# Tuning a nanobody against YesS

The target, from the HTH-type transcriptional regulator YesS of Filibacter tadaridae: MVRVRLTSILAQIRRYMTAKSLKMDALEQSYHALFEDTIREPVMYQILQGFISFSAQLLSTSKELSPIGRTLEEKARELIESNYWDPTWNLTACADQLKVHKSTLSRKFSKESAVSFRDALLNVRIREAKRLLSETDIPLTEVSRLTGFTYPTYFSAKFKKSTGFTPFEYRQS

The starting nanobody: DVQLVESGGGLVQPGGSLRLSCAASESIAKFYIMAWYRQGPGEQRELVAVILIGDITYYADSVKGRFTISRDNAKNMVYLLMSNLRPEDTAVYYCNRGKRGPWGQGTQVTVSS

Modelled complex:
């Protein structure tokens, strides 16, 4: 029966909460309410919405209880999001802002991220270029400049390598 | 759904200034792109200025150095400050979140001696 399978899922959620030491009063109250609804609520859609809502709460609570602070990689990614538009901004500038040596940032970023800092910056620049190409009529040379590429030809080459299309072709599609 | 309402247009002499406003019915803080467009008599609508979520700006060559786009996330407003206005700036000005509709009524700017 669907209710029996849902109660089995609740038991696994409880096992996860115990393993992660998630003992907040609000979370416990929400778990009990979900359990009661799973057993007694006649409308399956409402039960499933309850699971979705609780899963979101559980994930949010788990993130709030994570060890103190953001990692060096996470801080660097936030700075990439704020500075990708500046063609002079690079690993050295990021390391200076974070008050670490660039070799330390490079090593820890690669370890924590599975990609290099340079590739992470390029990926954000290409992501934003896609957005400008699809959502605006900004000329292609300006898309290059607004996304941190000094030279339009280099931008076009990197964009094509990343997306399979030139910026012009991408805008046409 | 977000409503965008343009205002601040009017009649101004060449060399004059106007500030256009775009009021949003909800928060604009998460909008990646806000733009001003204009459409002159018998012409197609053209892009005038763009402001991105990081406050990075773009201006059409015809207005660069004379127009300034800005936004106030607390007031849910986007502004276009137009200075040193010329007769060719005469148009209906539209605020939008990109190049696709729907388009509002716009605000008329008329520059004449």
């Amino acid at each position: 029966m669907v209710r029996v399978r849902l109660t089995s899922i609740l038991a696994q959620i409880r096992r996860y909460m115990t393993a992660k030491s998630l003992k907040m009063d609000a979370l416990e109250q929400s778990y009990h309410a979900l359990f009661e609804d799973t057993i007694r609520e006649p409308v399956m859609y409402q039960i499933l919405q309850g699971f979705i809502s609780f899963s979101a709460q559980l994930l949010s609570t788990s993130k709030e209880l994570s060890p103190i602070g953001r990692t060096l990689e996470e801080k660097a990614r936030e700075l990439i999001e704020s500075n990708y538009w500046d063609p002079t901004w690079n690993l050295t500038a990021c390391a200076d802002q974070l008050k670490v040596h660039k070799s330390t940032l490079s090593r820890k970023f690669s370890k924590e991220s599975a990609v290099s800092f340079r590739d992470a910056l390029l990926n954000v620049r290409i992501r934003e270029a896609k957005r400008l190409l699809s959502e605006t009529d900004i000329p292609l040379t300006e898309v290059s400049r607004l996304t941190g590429f000094t030279y339009p030809t280099y931008f076009s080459a990197k964009f094509k390598k990343s997306t399979g299309f030139t910026p012009f072709e991408y805008r046409q599609s | 759904d977000v409503q965008l309402v343009e205002s601040g247009g009017g009649l101004v002499q060449p060399g004059g200034s106007l500030r256009l406003s775009c009021a949003a019915s909800e928060s604009i803080a998460k909008f990646y792109i806000m733009a001003w467009y204009r459409q002159g008599p018998g012409e197609q609508r053209e892009l005038v200025a763009v402001i991105l979520i990081g406050d990075i700006t773009y201006y059409a060559d015809s207005v660069k150095g004379r127009f300034t786009i800005s936004r106030d996330n607390a007031k849910n407003m986007v502004y276009l400050l137009m200075s040193n206005l010329r007769p060719e700036d005469t148009a209906v000005y539209y605020c939008n979140r990109g190049k696709r509709g729907p388009w509002g009524q716009g605000t008329q700017v008329t520059v004449s001696s």

The largely helical site on YesS combines hydrophobic residues (Trp85, Leu132, Ile138, Pro139, Leu146) with many charged ones, mostly acidic. The nanobody's CDR2 loop covers the hydrophobic part, CDR1 sits by target Arg131, and CDR3 meets target Glu135 to Asp137.

Numbering runs sequentially along each chain and follows no antibody scheme. All structures and binding changes are computed, not measured. Each round mutates the template, the best design so far.

## Round 1: L52T

Suppose L52T is present in CDR2. Does the nanobody become a poorer binder?

Result: Yes, it is predicted to be poorer, and the template stays. Leu52 rests against target Leu132, whereas threonine finds no lasting contact and the pose shifts. It is probably too short and polar for this spot.

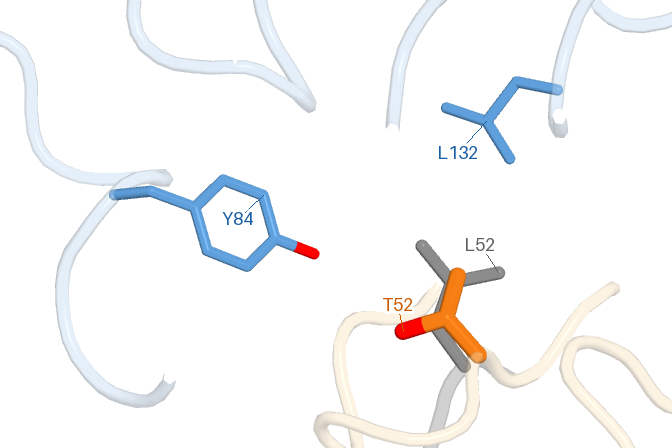
L52T near target Tyr84 and Leu132, with the old side chain gray, the new one orange and target residues blue. Each close-up shows one of several predicted models, with close polar atoms joined by dashes; only those that persist from model to model count as bonds in the text.

## Round 2: Y58R+G98Q

How does Y58R+G98Q change engagement with YesS?

Result: Predicted engagement weakens greatly, so neither is kept. Tyr58 in CDR2 lies against target Ile138, Pro139 and Glu142, while Gly98 in CDR3 grazes target Glu135. The variant cannot be placed reliably. Lost aromatic packing or crowding by glutamine could be responsible.

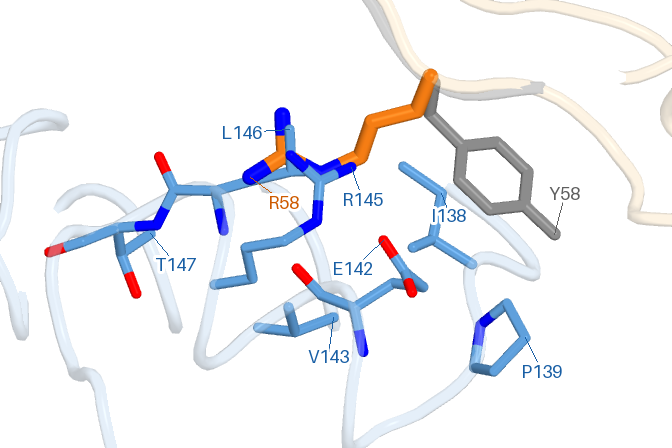
Y58R overlaid on the template's pose, near target Ile138, Pro139 and Glu142.

## Round 3: Y32L+I56T

At your best estimate, does Y32L+I56T strengthen, weaken or preserve binding?

Result: It weakens binding sharply, by this computed estimate, and is dropped. Tyr32 in CDR1 meets target Arg131, and Ile56 in CDR2 meets target Trp85. Polar threonine may suit that tryptophan poorly, but with two mutations and no dependable pose, the cause is uncertain.

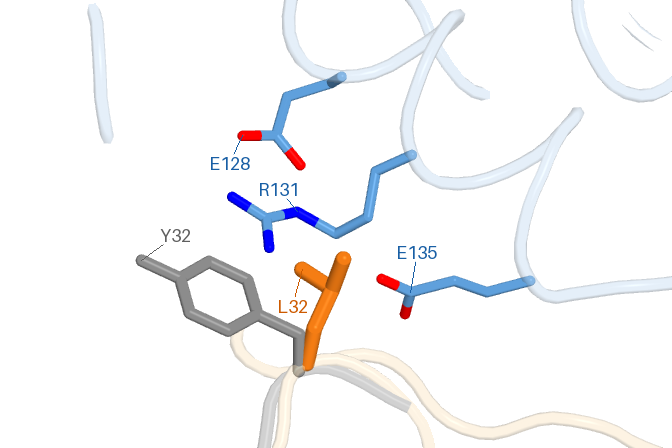
Y32L overlaid on the template's pose, near target Glu128, Arg131 and Glu135.

## Round 4: F31I+R100H

What does F31I+R100H do to recognition of the target?

Result: Predicted recognition improves, and this becomes the template. Arg100 in CDR3 has no steady partner, but His100 hydrogen-bonds to the backbone of target Ser134 and leans on Glu135. Neither residue at CDR1 position 31 holds a contact. Histidine seems the likelier contributor, although the pair is not separated.

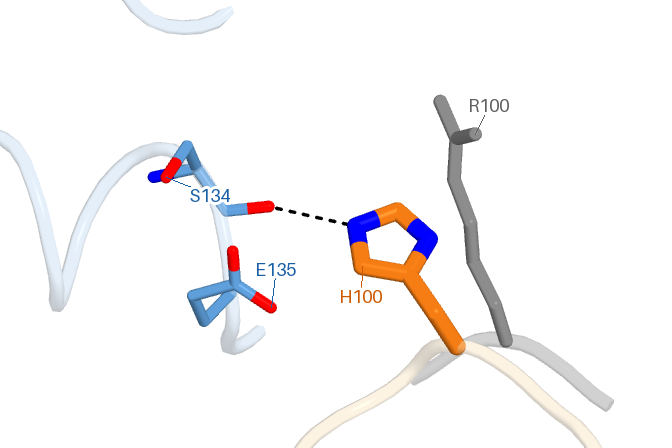
R100H beside target Ser134 and Glu135.

## Round 5: K99L+H100R

Is K99L+H100R, in CDR3, an upgrade over the template?

Result: No, it is a large predicted downgrade and is discarded. Leu99 keeps lysine's backbone hydrogen bond to target Glu135 but loses touch with Asp137. Arg100 gives up histidine's contacts and brings positive charge near target Arg131. Both changes plausibly hurt.

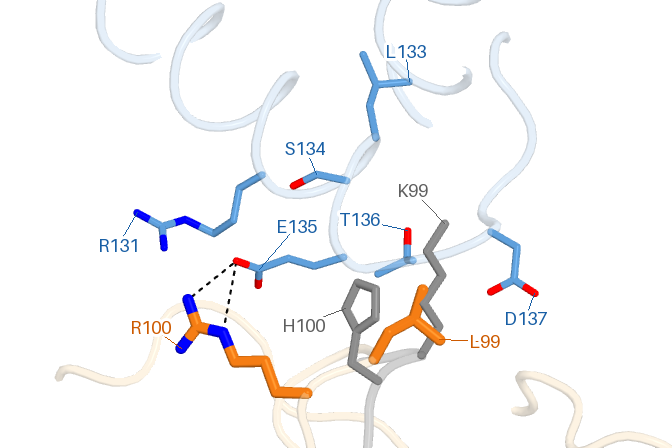
K99L+H100R near target Arg131, Ser134, Glu135 and Asp137.

## Round 6: Y32I+T57V

Suppose the template carries Y32I+T57V. Is it a poorer binder?

Result: No, it is predicted to be about as good, and the template stands. Ile32 still meets target Arg131, and Val57 in CDR2, like threonine, only brushes target Arg145 and Leu146. The ring at position 32 appears dispensable.

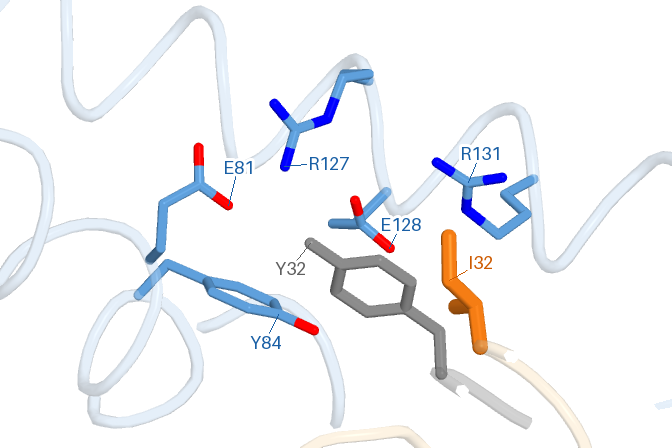
Y32I near target Glu81, Arg127, Glu128 and Arg131.

## Round 7: I53R+I56P

How does I53R+I56P, in CDR2, alter engagement?

Result: Modelled engagement strengthens, and both mutations carry forward. Arg53 reaches target Glu81, where Ile53 has no stable contact. Pro56 retains target Trp85 and adds Leu146. Elsewhere, binder Tyr32 gains a hydrogen bond to Glu81, while framework Leu47 leaves target Ile138. Positive charge near an acidic patch and broader hydrophobic packing may both help.

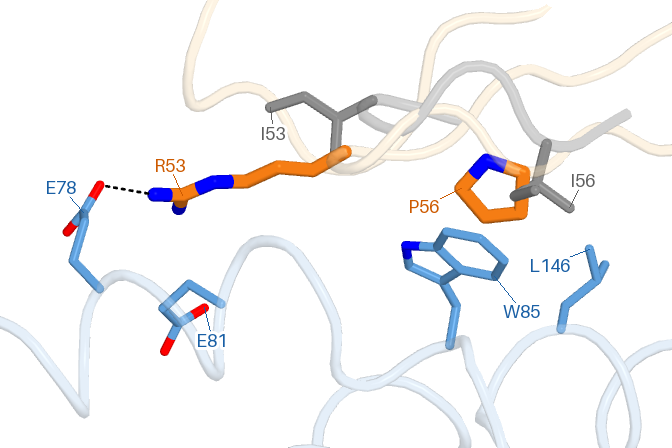
I53R+I56P with target Glu78, Glu81, Trp85 and Leu146.

## Round 8: Y58K

Would you estimate that Y58K strengthens, weakens or preserves binding?

Result: It weakens predicted binding severely and is rejected. No trustworthy pose emerges. Lysine could in principle pair with target Glu142, but a flexible, charged chain probably cannot replace a ring against Ile138 and Pro139.

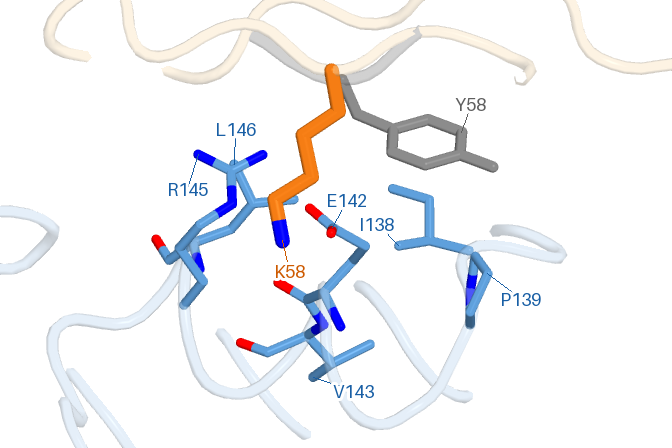
Y58K overlaid on the template's pose, near target Ile138, Pro139 and Glu142.

## Round 9: Y32T

How well does the nanobody recognise YesS with Y32T?

Result: Computed recognition looks essentially the same, so the template stays. Tyr32 hydrogen-bonds to target Glu81 and Arg127, while threonine bonds to Glu128 and Arg131 instead. Binder Ile33 and Lys99 lose some packing. One set of polar contacts seems to substitute for the other.

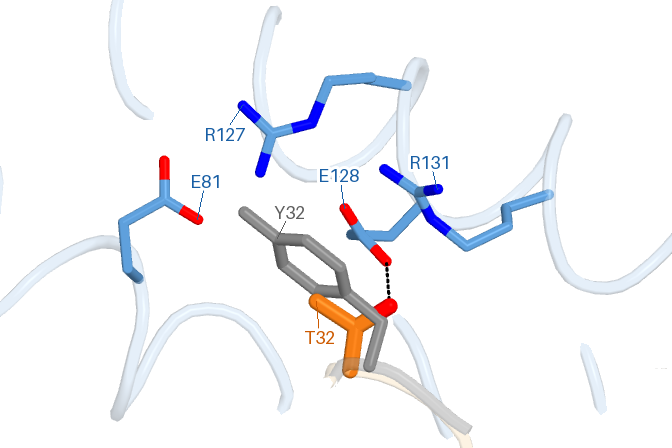
Y32T among target Glu81, Arg127, Glu128 and Arg131.

## Round 10: Y58R

Is Y58R alone an upgrade for binding?

Result: No, it is a steep predicted downgrade and is not kept. Again there is no reliable pose. Arginine does this without G98Q, suggesting that it could account for round 2 and that positive charge is no substitute for tyrosine's packing.

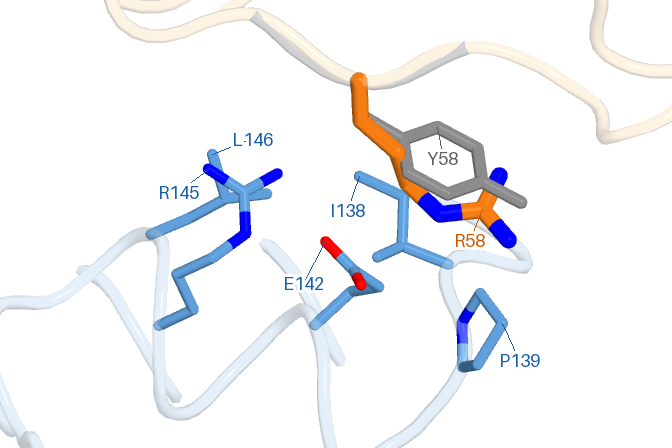
Y58R superimposed on the template's pose, beside target Ile138, Pro139, Glu142 and Arg145.

## Round 11: P56M

Suppose P56M is introduced. Does binding suffer?

Result: No, predicted binding is about as before, and proline stays. Methionine keeps target Trp85 but loses Leu146. Binder Tyr37, Leu47 and Lys99 gain contacts with target Asp137, while Tyr32 loses those with target Glu81 and Glu128. The gains and losses may cancel.

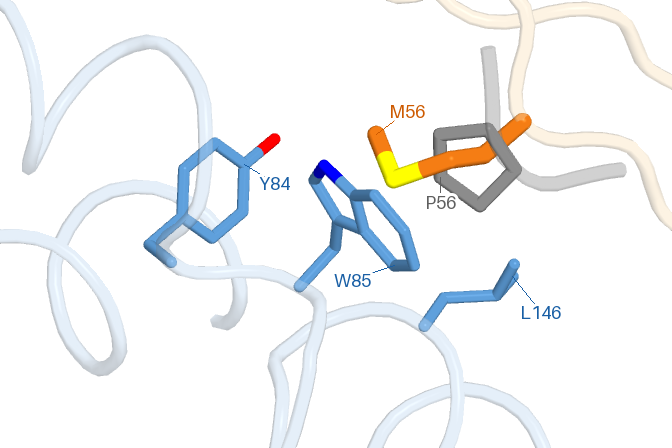
P56M beside target Tyr84, Trp85 and Leu146.

## Round 12: Y32N

How does Y32N change engagement with the target?

Result: Predicted engagement strengthens, and Asn32 joins the template. It lies against target Glu128 and Arg131, without tyrosine's hydrogen bonds, and binder Ile33 and Lys99 lose some packing. A compact amide may suit these charged surroundings, but the contacts do not explain the gain.

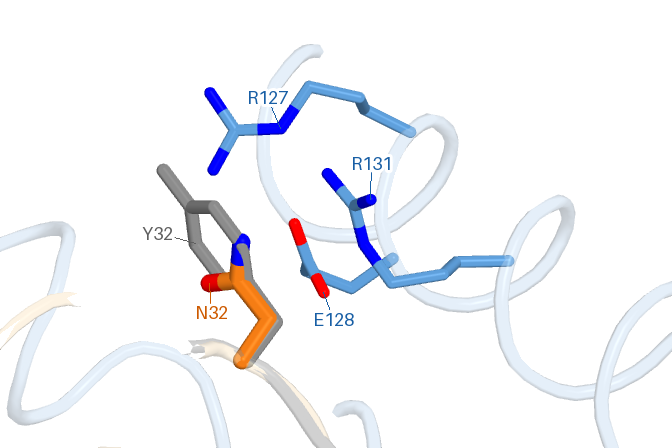
Y32N near target Arg127, Glu128 and Arg131, with the old binder overlaid on the new pose.

## Round 13: M34L

What is your estimate for M34L in CDR1: stronger, weaker or preserved binding?

Result: Stronger, by the computed estimate, making this the template. Neither side chain holds a target contact. The pose shifts, and binder His100 trades its bond to target Ser134 and its packing against Glu135 for a hydrogen bond to Glu135. The benefit may be indirect, perhaps through how CDR1 is supported.

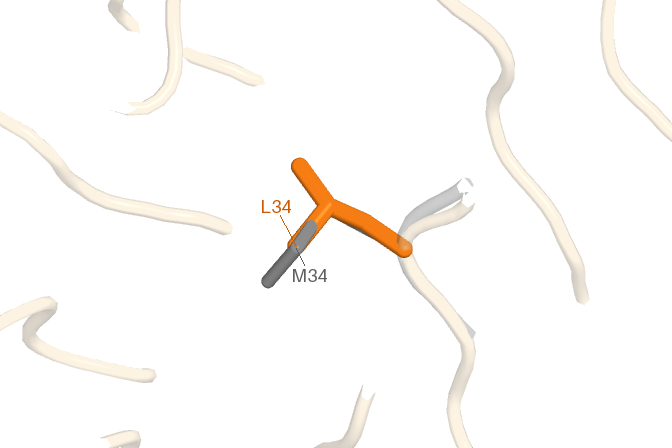
M34L with the old binder overlaid on the new pose and no target residue close enough to draw.

## Round 14: Y58L

What effect does Y58L have on recognition?

Result: Predicted recognition suffers badly, so tyrosine stays. Leucine touches target Ile138, Glu142 and Leu146 but misses Pro139, and binder His100 loses its hydrogen bond to target Glu135. Hydrophobicity alone seems insufficient. Flat aromatic rings often stack well against proline, which may explain why leucine, lysine and arginine all fall short.

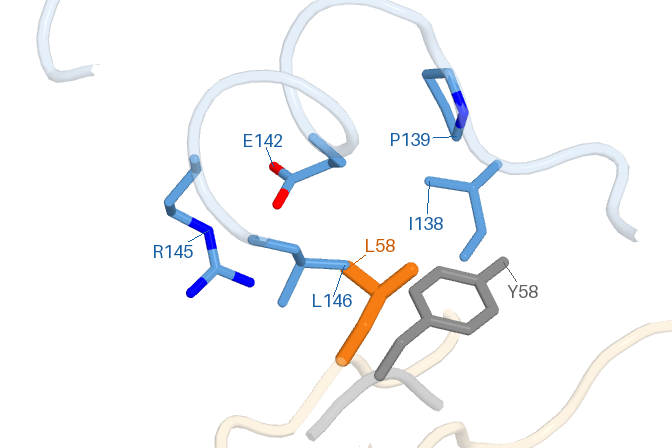
Y58L among target Ile138, Pro139, Glu142 and Leu146.

## Round 15: K99Q

Is K99Q an upgrade over the template?

Result: No, it is a predicted downgrade and is set aside. Glutamine keeps the backbone bond to target Glu135 and touches Thr136, but lacks lysine's salt bridge to Asp137. Binder His100 also swaps its Glu135 hydrogen bond for packing. The lost charge pairing is a likely cause.

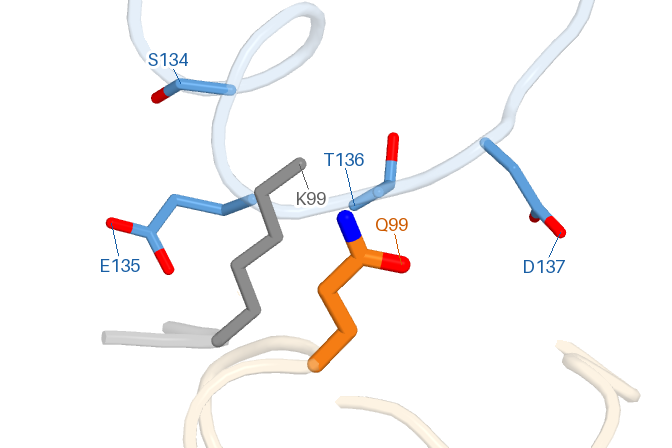
K99Q beside target Glu135, Thr136 and Asp137.

## Round 16: K99I

Suppose K99I is present. Is the nanobody a poorer binder?

Result: Yes, it is predicted to be poorer, and lysine remains. The backbone bond survives, but the salt bridge to target Asp137 disappears. Binder His100 regains its bond to target Ser134 and its Glu135 packing, while losing its Glu135 hydrogen bond. Polar and hydrophobic replacements both do worse, suggesting that charge matters here.

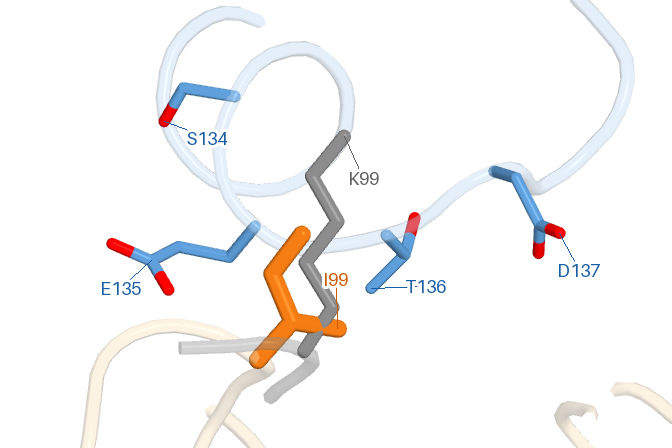
K99I beside target Ser134, Glu135 and Asp137.

## What YesS wants from a binder

The best design comes from round 13 and carries F31I+Y32N+M34L+I53R+I56P+R100H. It is predicted to bind far better than the start, with a confidently modelled interface.

Its sequence: DVQLVESGGGLVQPGGSLRLSCAASESIAKINILAWYRQGPGEQRELVAVILRGDPTYYADSVKGRFTISRDNAKNMVYLLMSNLRPEDTAVYYCNRGKHGPWGQGTQVTVSS

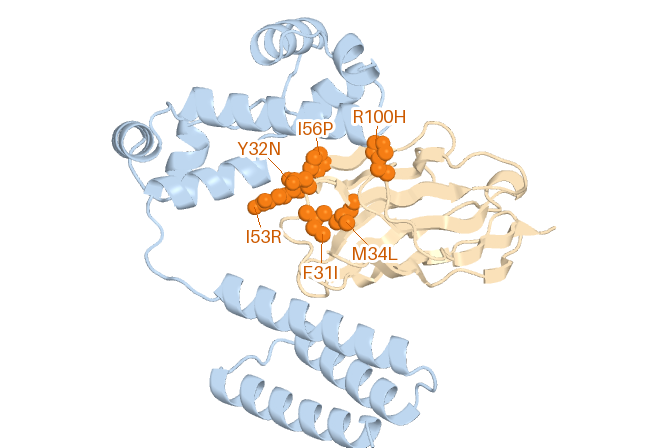
The final complex, with the target pale blue, the binder pale orange and side chains that differ from the start as orange spheres.

The predictions favor a hydrophobic centre in CDR2: aromatic Tyr58 against target Ile138 and Pro139, Leu52 against target Leu132, and a nonpolar residue such as Pro56 against target Trp85.

Around it, they favor partners for the target's acidic residues: binder Lys99 for Asp137, Arg53 for Glu78 (a salt bridge in the final model), and His100 for Glu135. The benefits of Arg53, Pro56 and His100 are seen only in paired mutations. In CDR1, position 32 tolerates several side chains and does best with asparagine, while Leu34 helps without a steady target contact.

The predictions argue against lysine, arginine or leucine at binder position 58, a small polar residue at 52, and an uncharged one at 99.